# Mutating a minibinder against TonB

The starting design is a 90-residue helical minibinder with no reliably predicted position on its target, the protein TonB from Hyphomonadaceae.

Starting binder: NSNIFLSGLSKEERKERLKRIRRIFREKVEYMKDYYNEALSKTGKLEKESERLLKKLEKAAKKPIGKEYLKNMGIAYELKKRLDDALDAQ

Target: MKLKFALSAAALSVASVFGGAAPALAEAKVVKQVAPEYPRGAERRELEGSVSLSFDVNDAGKVENVAVTDASIPGVFDAAAIKALSQWKFESGSPDAGINVTINFQL

The two are predicted to dock like this:
Amino acid sequence: MKLKFALSAAALSVASVFGGAAPALAEAKVVKQVAPEYPRGAERRELEGSVSLSFDVNDAGKVENVAVTDASIPGVFDAAAIKALSQWKFESGSPDAGINVTINFQL
Amino acid sequence: NSNIFLSGLSKEERKERLKRIRRIFREKVEYMKDYYNEALSKTGKLEKESERLLKKLEKAAKKPIGKEYLKNMGIAYELKKRLDDALDAQ
Repeated sequence: MKLKFALSAAALSVASVFGGAAPALAEAKVVKQVAPEYPRGAERRELEGSVSLSFDVNDAGKVENVAVTDASIPGVFDAAAIKALSQWKFESGSPDAGINVTINFQL
Repeated sequence: NSNIFLSGLSKEERKERLKRIRRIFREKVEYMKDYYNEALSKTGKLEKESERLLKKLEKAAKKPIGKEYLKNMGIAYELKKRLDDALDAQ
């Protein structure tokens, strides 16, 4: 009974670096990750940065309630990060809330 | 509280997260104002829809974060796309 809390109760911070992200061994059970599209204006200007987001996972494993909680350059990468994260899928049957992720944008 | 961004958080965690989300959103609106003005300066003329979208964002920035958050982020995305397109057409 007591051993179950370690697998289902962890609100894990997940840092994703596209092009080099390590497996999230202690992270939520992501089934599908979608890489963000690099914004045209940022690519043209050779801008790099990061976006931190919070979100929930429902019982079907779908991402809900995405919000931007921090950004190194406000307004530049957040739309791309939201679009990508909204397409992620998690394992069904393990809903969770207040999950945090940081997405890095590097050229 | 019916703010879905905060489900599963303690009362203090909810307060701090809402404060951070609001701050970042307001900074995004300031960025969009600056980008709009830059695009207008370089092109000399922008679509009326771009001005309308910016005004919607400015109005939203005066309100607490709520159910409209993702709608407003979508408005910002649409404005950015129109400004990018206008600058690309130069």

Every structure and every effect on binding described here comes from computation, not from experiment. Each variant mutates the best binder so far, called the reference, and is compared with it.

## Variant 1

What does A76→K do in the binder's third helix?

Predicted affinity decreases, and the mutation is dropped. A small side chain becomes long and positive, but neither design docks reliably, so contacts cannot explain the loss.

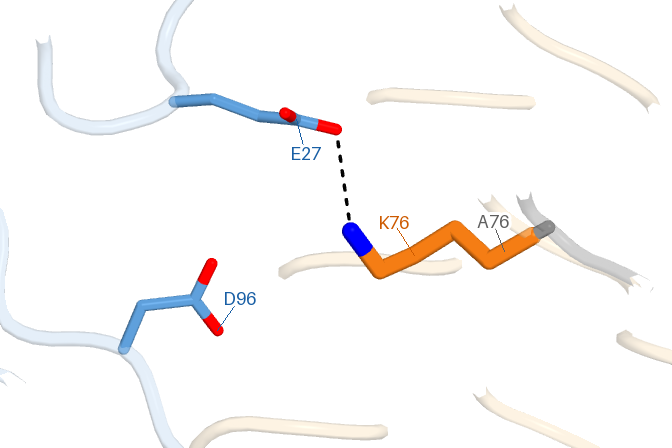
A76→K near target E27 and D96, with the old binder overlaid on the new pose, the old side chain gray, the new one orange and target residues blue. Dashes in these pictures mark polar contacts in a single prediction; the text goes by what most predictions agree on, which may be fewer bonds.

## Variant 2

How does F5→S, in a loop, fare with D88→Q in helix 3?

The pair underperforms in silico and is discarded. It removes an aromatic ring and a negative charge, and with no dependable complex, neither change can be singled out.

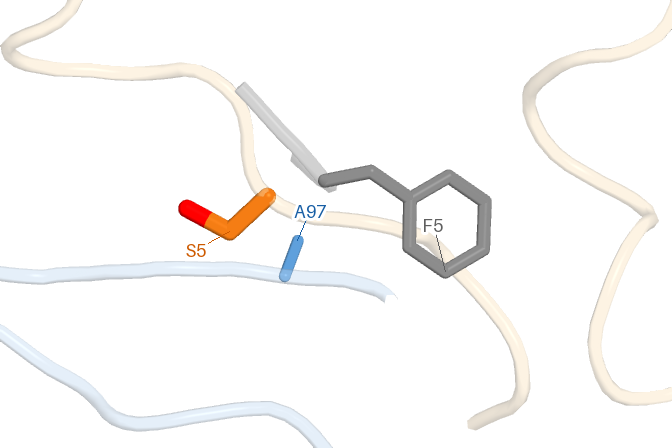
F5→S near target A97, with the old binder overlaid on the new pose.

## Variant 3

What follows from I4→L in a loop and Y31→Q in helix 1?

This is a poorer predicted binder, so the reference stays. One hydrophobic side chain is reshaped and a ring gives way to an amide, while the binder's placement remains uncertain.

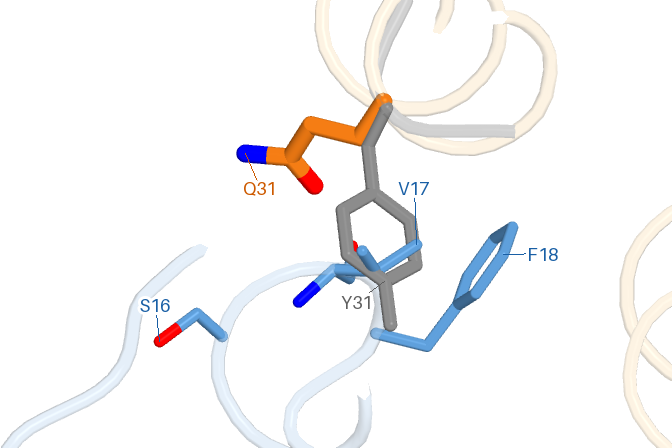
Y31→Q near target S16, V17 and F18, with the old binder overlaid on the new pose.

## Variant 4

What if helix 3 takes both Y69→I and K80→Y?

Predicted affinity decreases, and neither is kept. The helix loses one tyrosine, gains another and sheds a positive charge. No trustworthy contacts show which change matters.

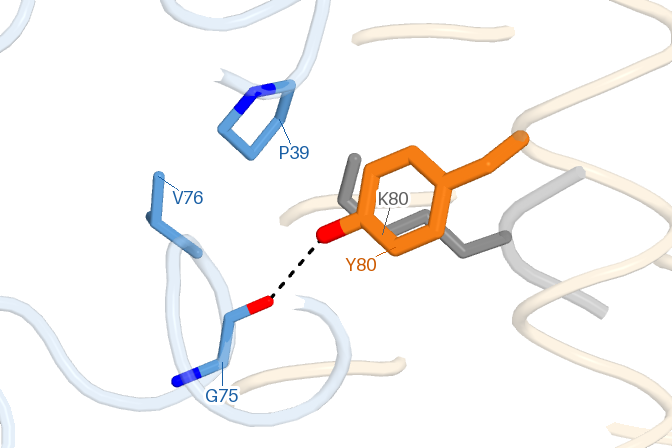
K80→Y with target P39, G75 and V76.

## Variant 5

How does D88→L, near the end of helix 3, compare?

It underperforms the reference in silico, so aspartate stays. Both variants that remove this acid fare worse, hinting that it is useful, though neither docks clearly enough to show why.

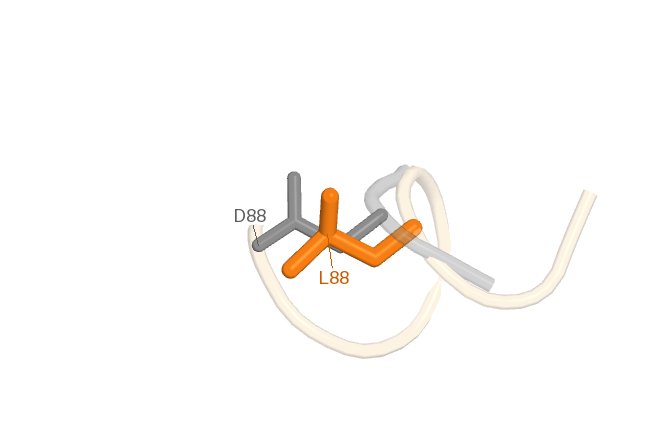
D88→L, with the old binder overlaid on the new pose and no target residue close enough to draw.

## Variant 6

What is the effect of G74→D in helix 3?

Predicted affinity increases, and this variant becomes the reference. The binder now has a credible position on TonB, yet D74 makes no persistent contact with it. The benefit may be indirect: glycine is flexible and favors helices poorly, so replacing it could steady helix 3.

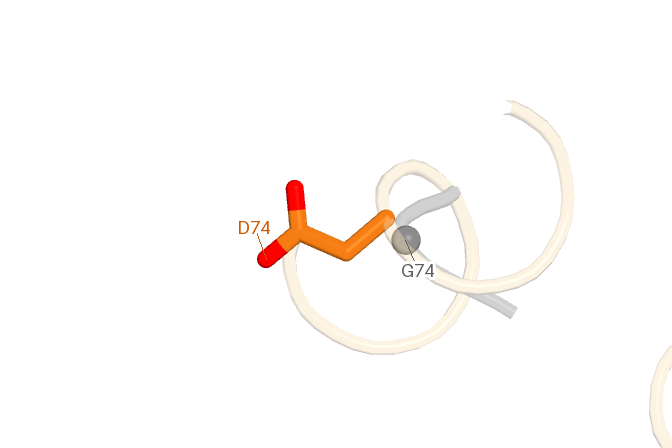
G74→D, with no target residue close enough to draw.

## Variant 7

What happens with E58→L in helix 2 and A76→K in helix 3?

The result is a much poorer predicted binder and is set aside. Neither original residue consistently touches the target, yet the binder loses its defined placement. This pair alone cannot reveal which mutation is responsible.

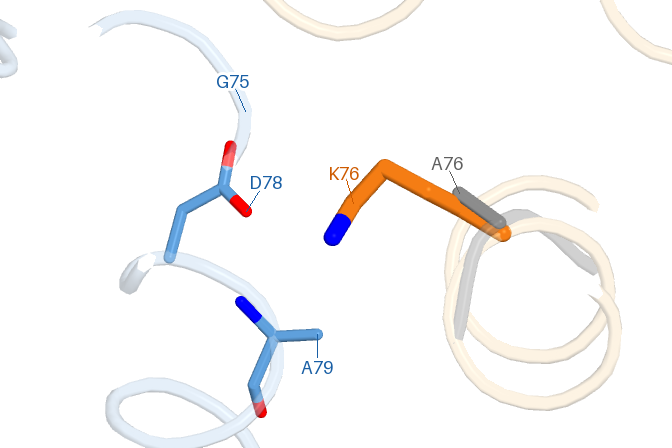
A76→K near target G75, D78 and A79, with the variant overlaid on the earlier design's pose.

## Variant 8

Does E13→D in helix 1 make a difference?

Predicted affinity is about the same, and the reference stands. The binder shifts on the target, but the side chain keeps its charge and has no lasting target partner at either length.

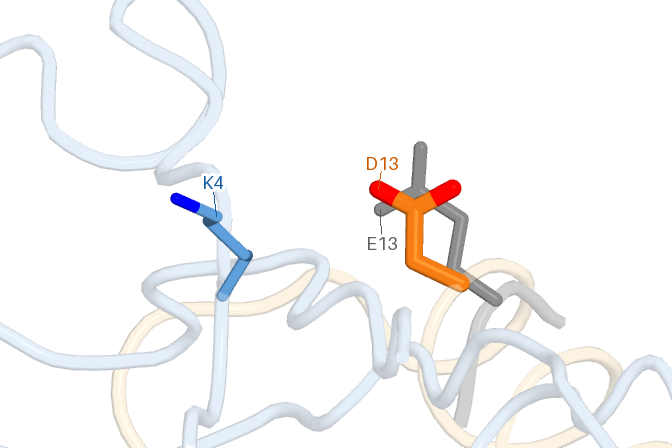
E13→D with target K4.

## Variant 9

What does A76→K do alone on the reference carrying D74?

Predicted affinity decreases sharply, and the variant is rejected. Alanine has no regular target contact, yet lysine is enough to make the docking uncertain without E58→L. One possible cause is repulsion from the binder's own K80, a helical turn away.

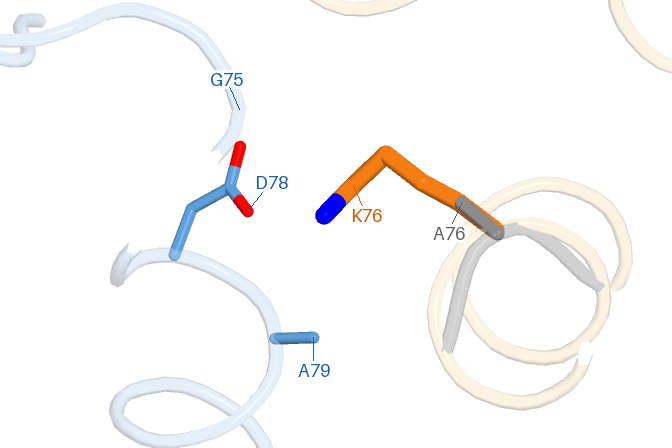
A76→K beside target G75, D78 and A79, with the variant superposed on the earlier design's pose.

## Variant 10

How does the isomer swap L70→I in helix 3 turn out?

It underperforms in silico, so leucine remains. L70 rests against V66 in a target loop, whereas the isoleucine variant cannot be placed reliably. Isoleucine branches next to the backbone, which may suit this helix or this contact less well.

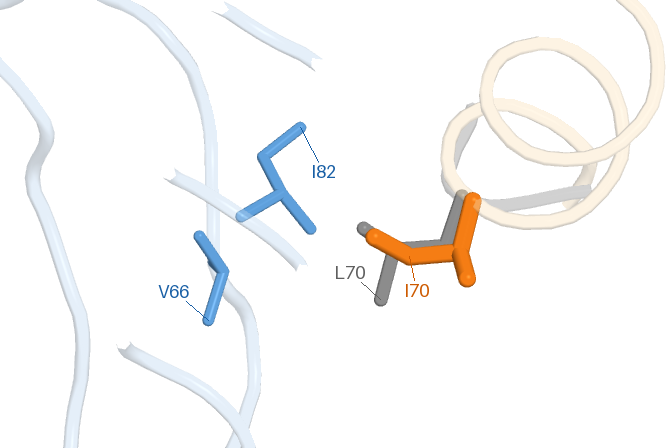
L70→I with target V66 and I82.

## Variant 11

What about L70→M at the same site?

Predicted affinity is essentially unchanged, and leucine is retained. Methionine only grazes target V66 and I82, where leucine sits against V66. Like leucine, it is hydrophobic and comfortable in a helix, which may explain why it is tolerated and isoleucine is not.

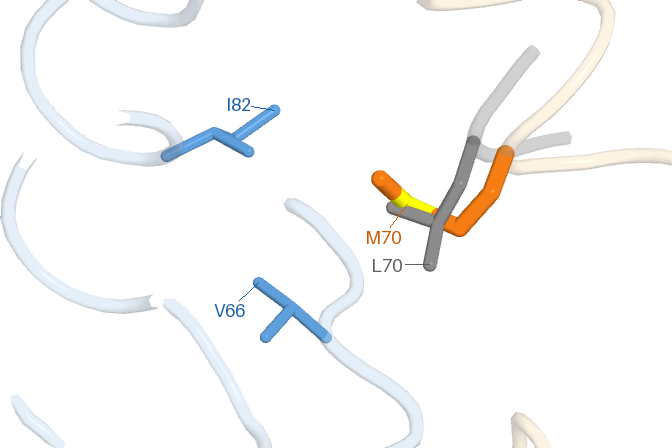
L70→M with target V66 and I82.

## Variant 12

What comes of combining A76→K and K80→Q in helix 3?

The pair makes a better predicted binder and becomes the reference. Where alanine had no stable partner, K76 forms a salt bridge with target D78, lies against target G75 and hydrogen-bonds to that glycine's backbone. K80 only brushed target P39, G75 and V76, while Q80 hydrogen-bonds to the backbone of V76.

Helix 1 also adjusts. Binder I24 moves from target V68 to T69, binder K28 picks up target V68, and binder E27 leaves target P74.

The only difference from variant 9 is K80→Q, so glutamine rescues the design carrying K76. Removing the neighboring positive charge plausibly lets lysine settle against the target. How Q80 would fare alone is untested.

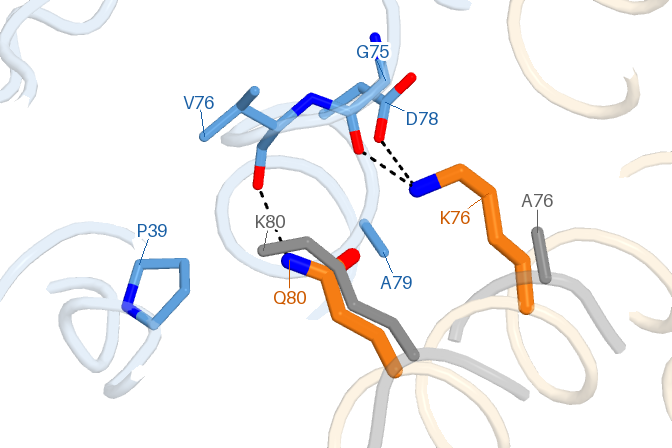
K80→Q and A76→K with target P39, G75, V76, D78 and A79.

## Variant 13

How do S7→K in a loop and E58→L in helix 2 perform together?

They roughly match the reference in silico and are not carried forward. K7 reaches target A97, a contact serine lacks, while position 58 stays out of the interface with either side chain.

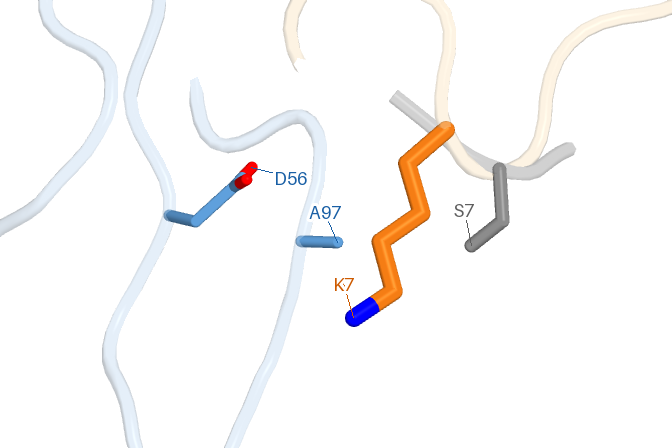
S7→K with target D56 and A97.

## Variant 14

What does S7→K do by itself?

Predicted affinity stays about level, and serine is kept. K7 again meets target A97, and binder I4 and F5 now lean on target N65. Extra contacts from this end of the binder appear to add little.

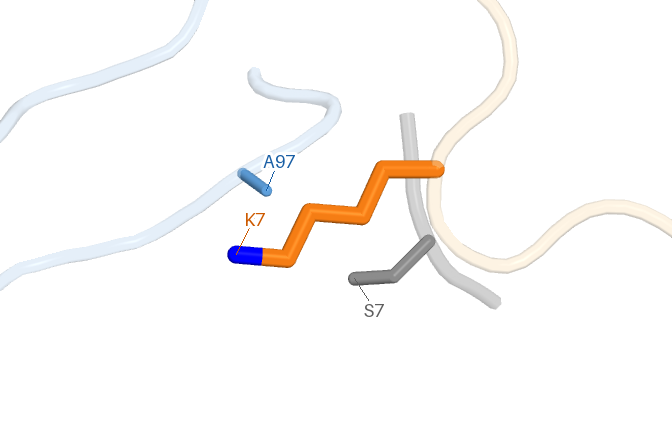
S7→K with target A97.

## Variant 15

What is the result of Y69→V in helix 3?

It is a far poorer predicted binder, so tyrosine stays. Y69 lies against target A67 and hydrogen-bonds to the backbone of target V68, both in a strand. With valine, the binder has no clear docking position. Valine is short, lacks a hydroxyl and is less suited to helices, so it probably cannot supply the same anchor. The loss in variant 4, which includes Y69→I, fits this reading.

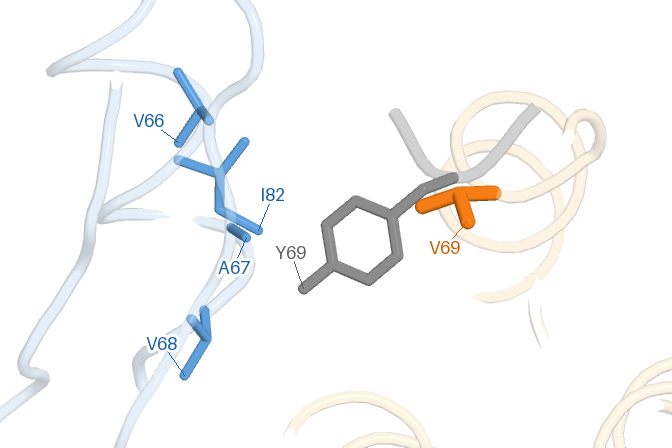
Y69→V with target V66, A67, V68 and I82.

## Variant 16

Does R14→K in helix 1 matter?

The two designs are comparable predicted binders, and the reference is retained. Both side chains are positive, and neither engages the target consistently.

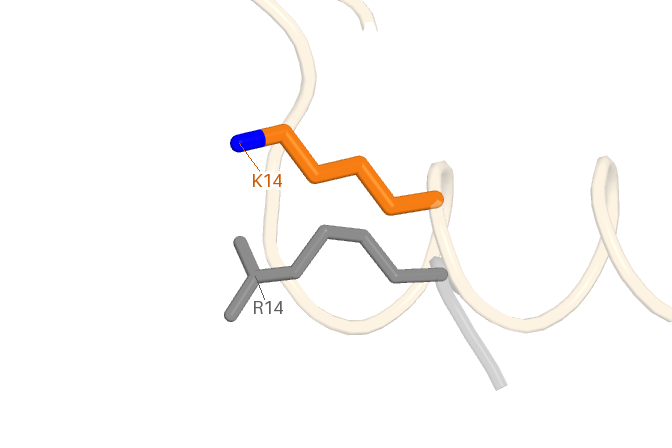
R14→K, with no target residue near enough to show.

## Variant 17

How does K28→S in helix 1 fare?

It outperforms the reference in silico by a wide margin and replaces it. K28 lay across target V68, G75 and D78, forming a salt bridge with D78. Serine hydrogen-bonds to that same aspartate, and binder I24 regains its contact with target V68.

Because binder K76 already pairs with target D78, a second lysine may have crowded the site. A small hydroxyl-bearing side chain probably keeps a polar link while letting helix 1 fit better.

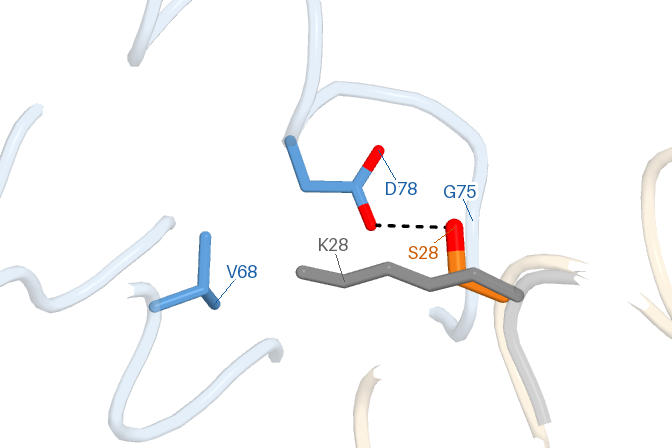
K28→S with target V68, G75 and D78.

## Variant 18

What happens with Y31→N in helix 1 and M73→R in helix 3?

Predicted affinity decreases greatly, and both are rejected. Y31 covered the target loop at P74, G75 and V76, whereas asparagine only hydrogen-bonds to the backbone of P74. M73 nestled against the target helix at D78, A79 and I82. Arginine instead touches target V66 and I82 and hydrogen-bonds to the V66 backbone.

Elsewhere, binder R20 loses its hydrogen bond to the backbone of target T69 and its salt bridge with target D70, and binder I24 also leaves T69. New contacts from binder I21 to target T69, and from binder E27 and S28 to target P74, do not compensate. Trading nonpolar coverage for polar groups is a likely cause, though neither mutation is tested alone.

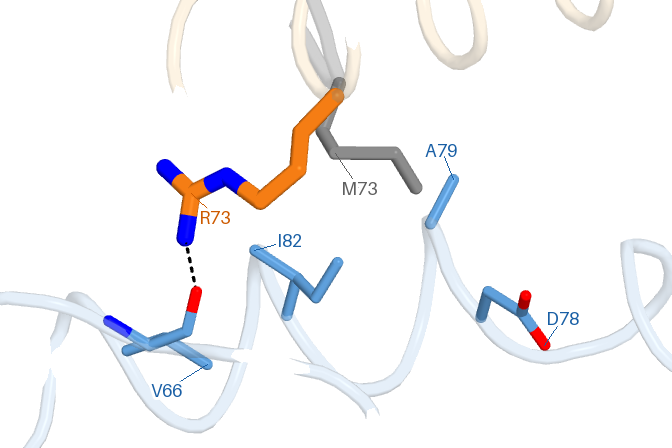
M73→R with target V66, D78, A79 and I82.

## The final design and what TonB wants

The best design is variant 17, which carries K28→S, G74→D, A76→K and K80→Q. It is a far better predicted binder than the start, with a confidently modelled interface.

Final binder: NSNIFLSGLSKEERKERLKRIRRIFRESVEYMKDYYNEALSKTGKLEKESERLLKKLEKAAKKPIGKEYLKNMDIKYELQKRLDDALDAQ

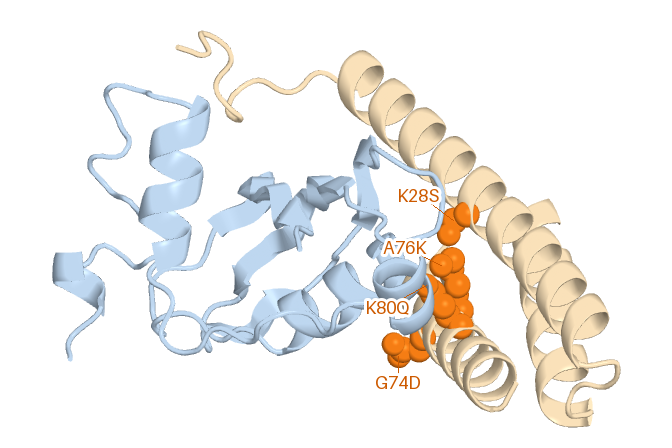
The whole final complex, with the target pale blue, the binder pale orange and side chains that differ from the start as orange spheres.

The predictions favor a largely nonpolar center on binder helices 1 and 3. I21, I24 and Y69 cover the target strand from A67 to D70, and L70 meets target V66. Binder Y31 covers the target loop from P74 to V76, while binder M73 and Y77 lie on the target helix from D78 to K83. Single mutations support tyrosine at 69 and leucine or methionine at 70.

Around target D78 and the adjacent loop backbone, they favor a small hydrogen-bonding residue at binder position 28, lysine at 76 and a neutral amide at 80. Aspartate is preferred to glycine at 74, despite lacking a target partner.

At the edges, the model pairs opposite charges: binder R20 with target D70, binder E38 with target R45, binder K81 with target E37, binder D85 with target R40, and binder D88 with target R40 and R44. Most of these positions are untested by mutation.

The predictions disfavor lysine at 76 alongside another at 80 or 28, valine at 69, isoleucine at 70, and making 31 and 73 polar together. The changes tried at 7, 13, 14 and 58 offer no clear predicted gain.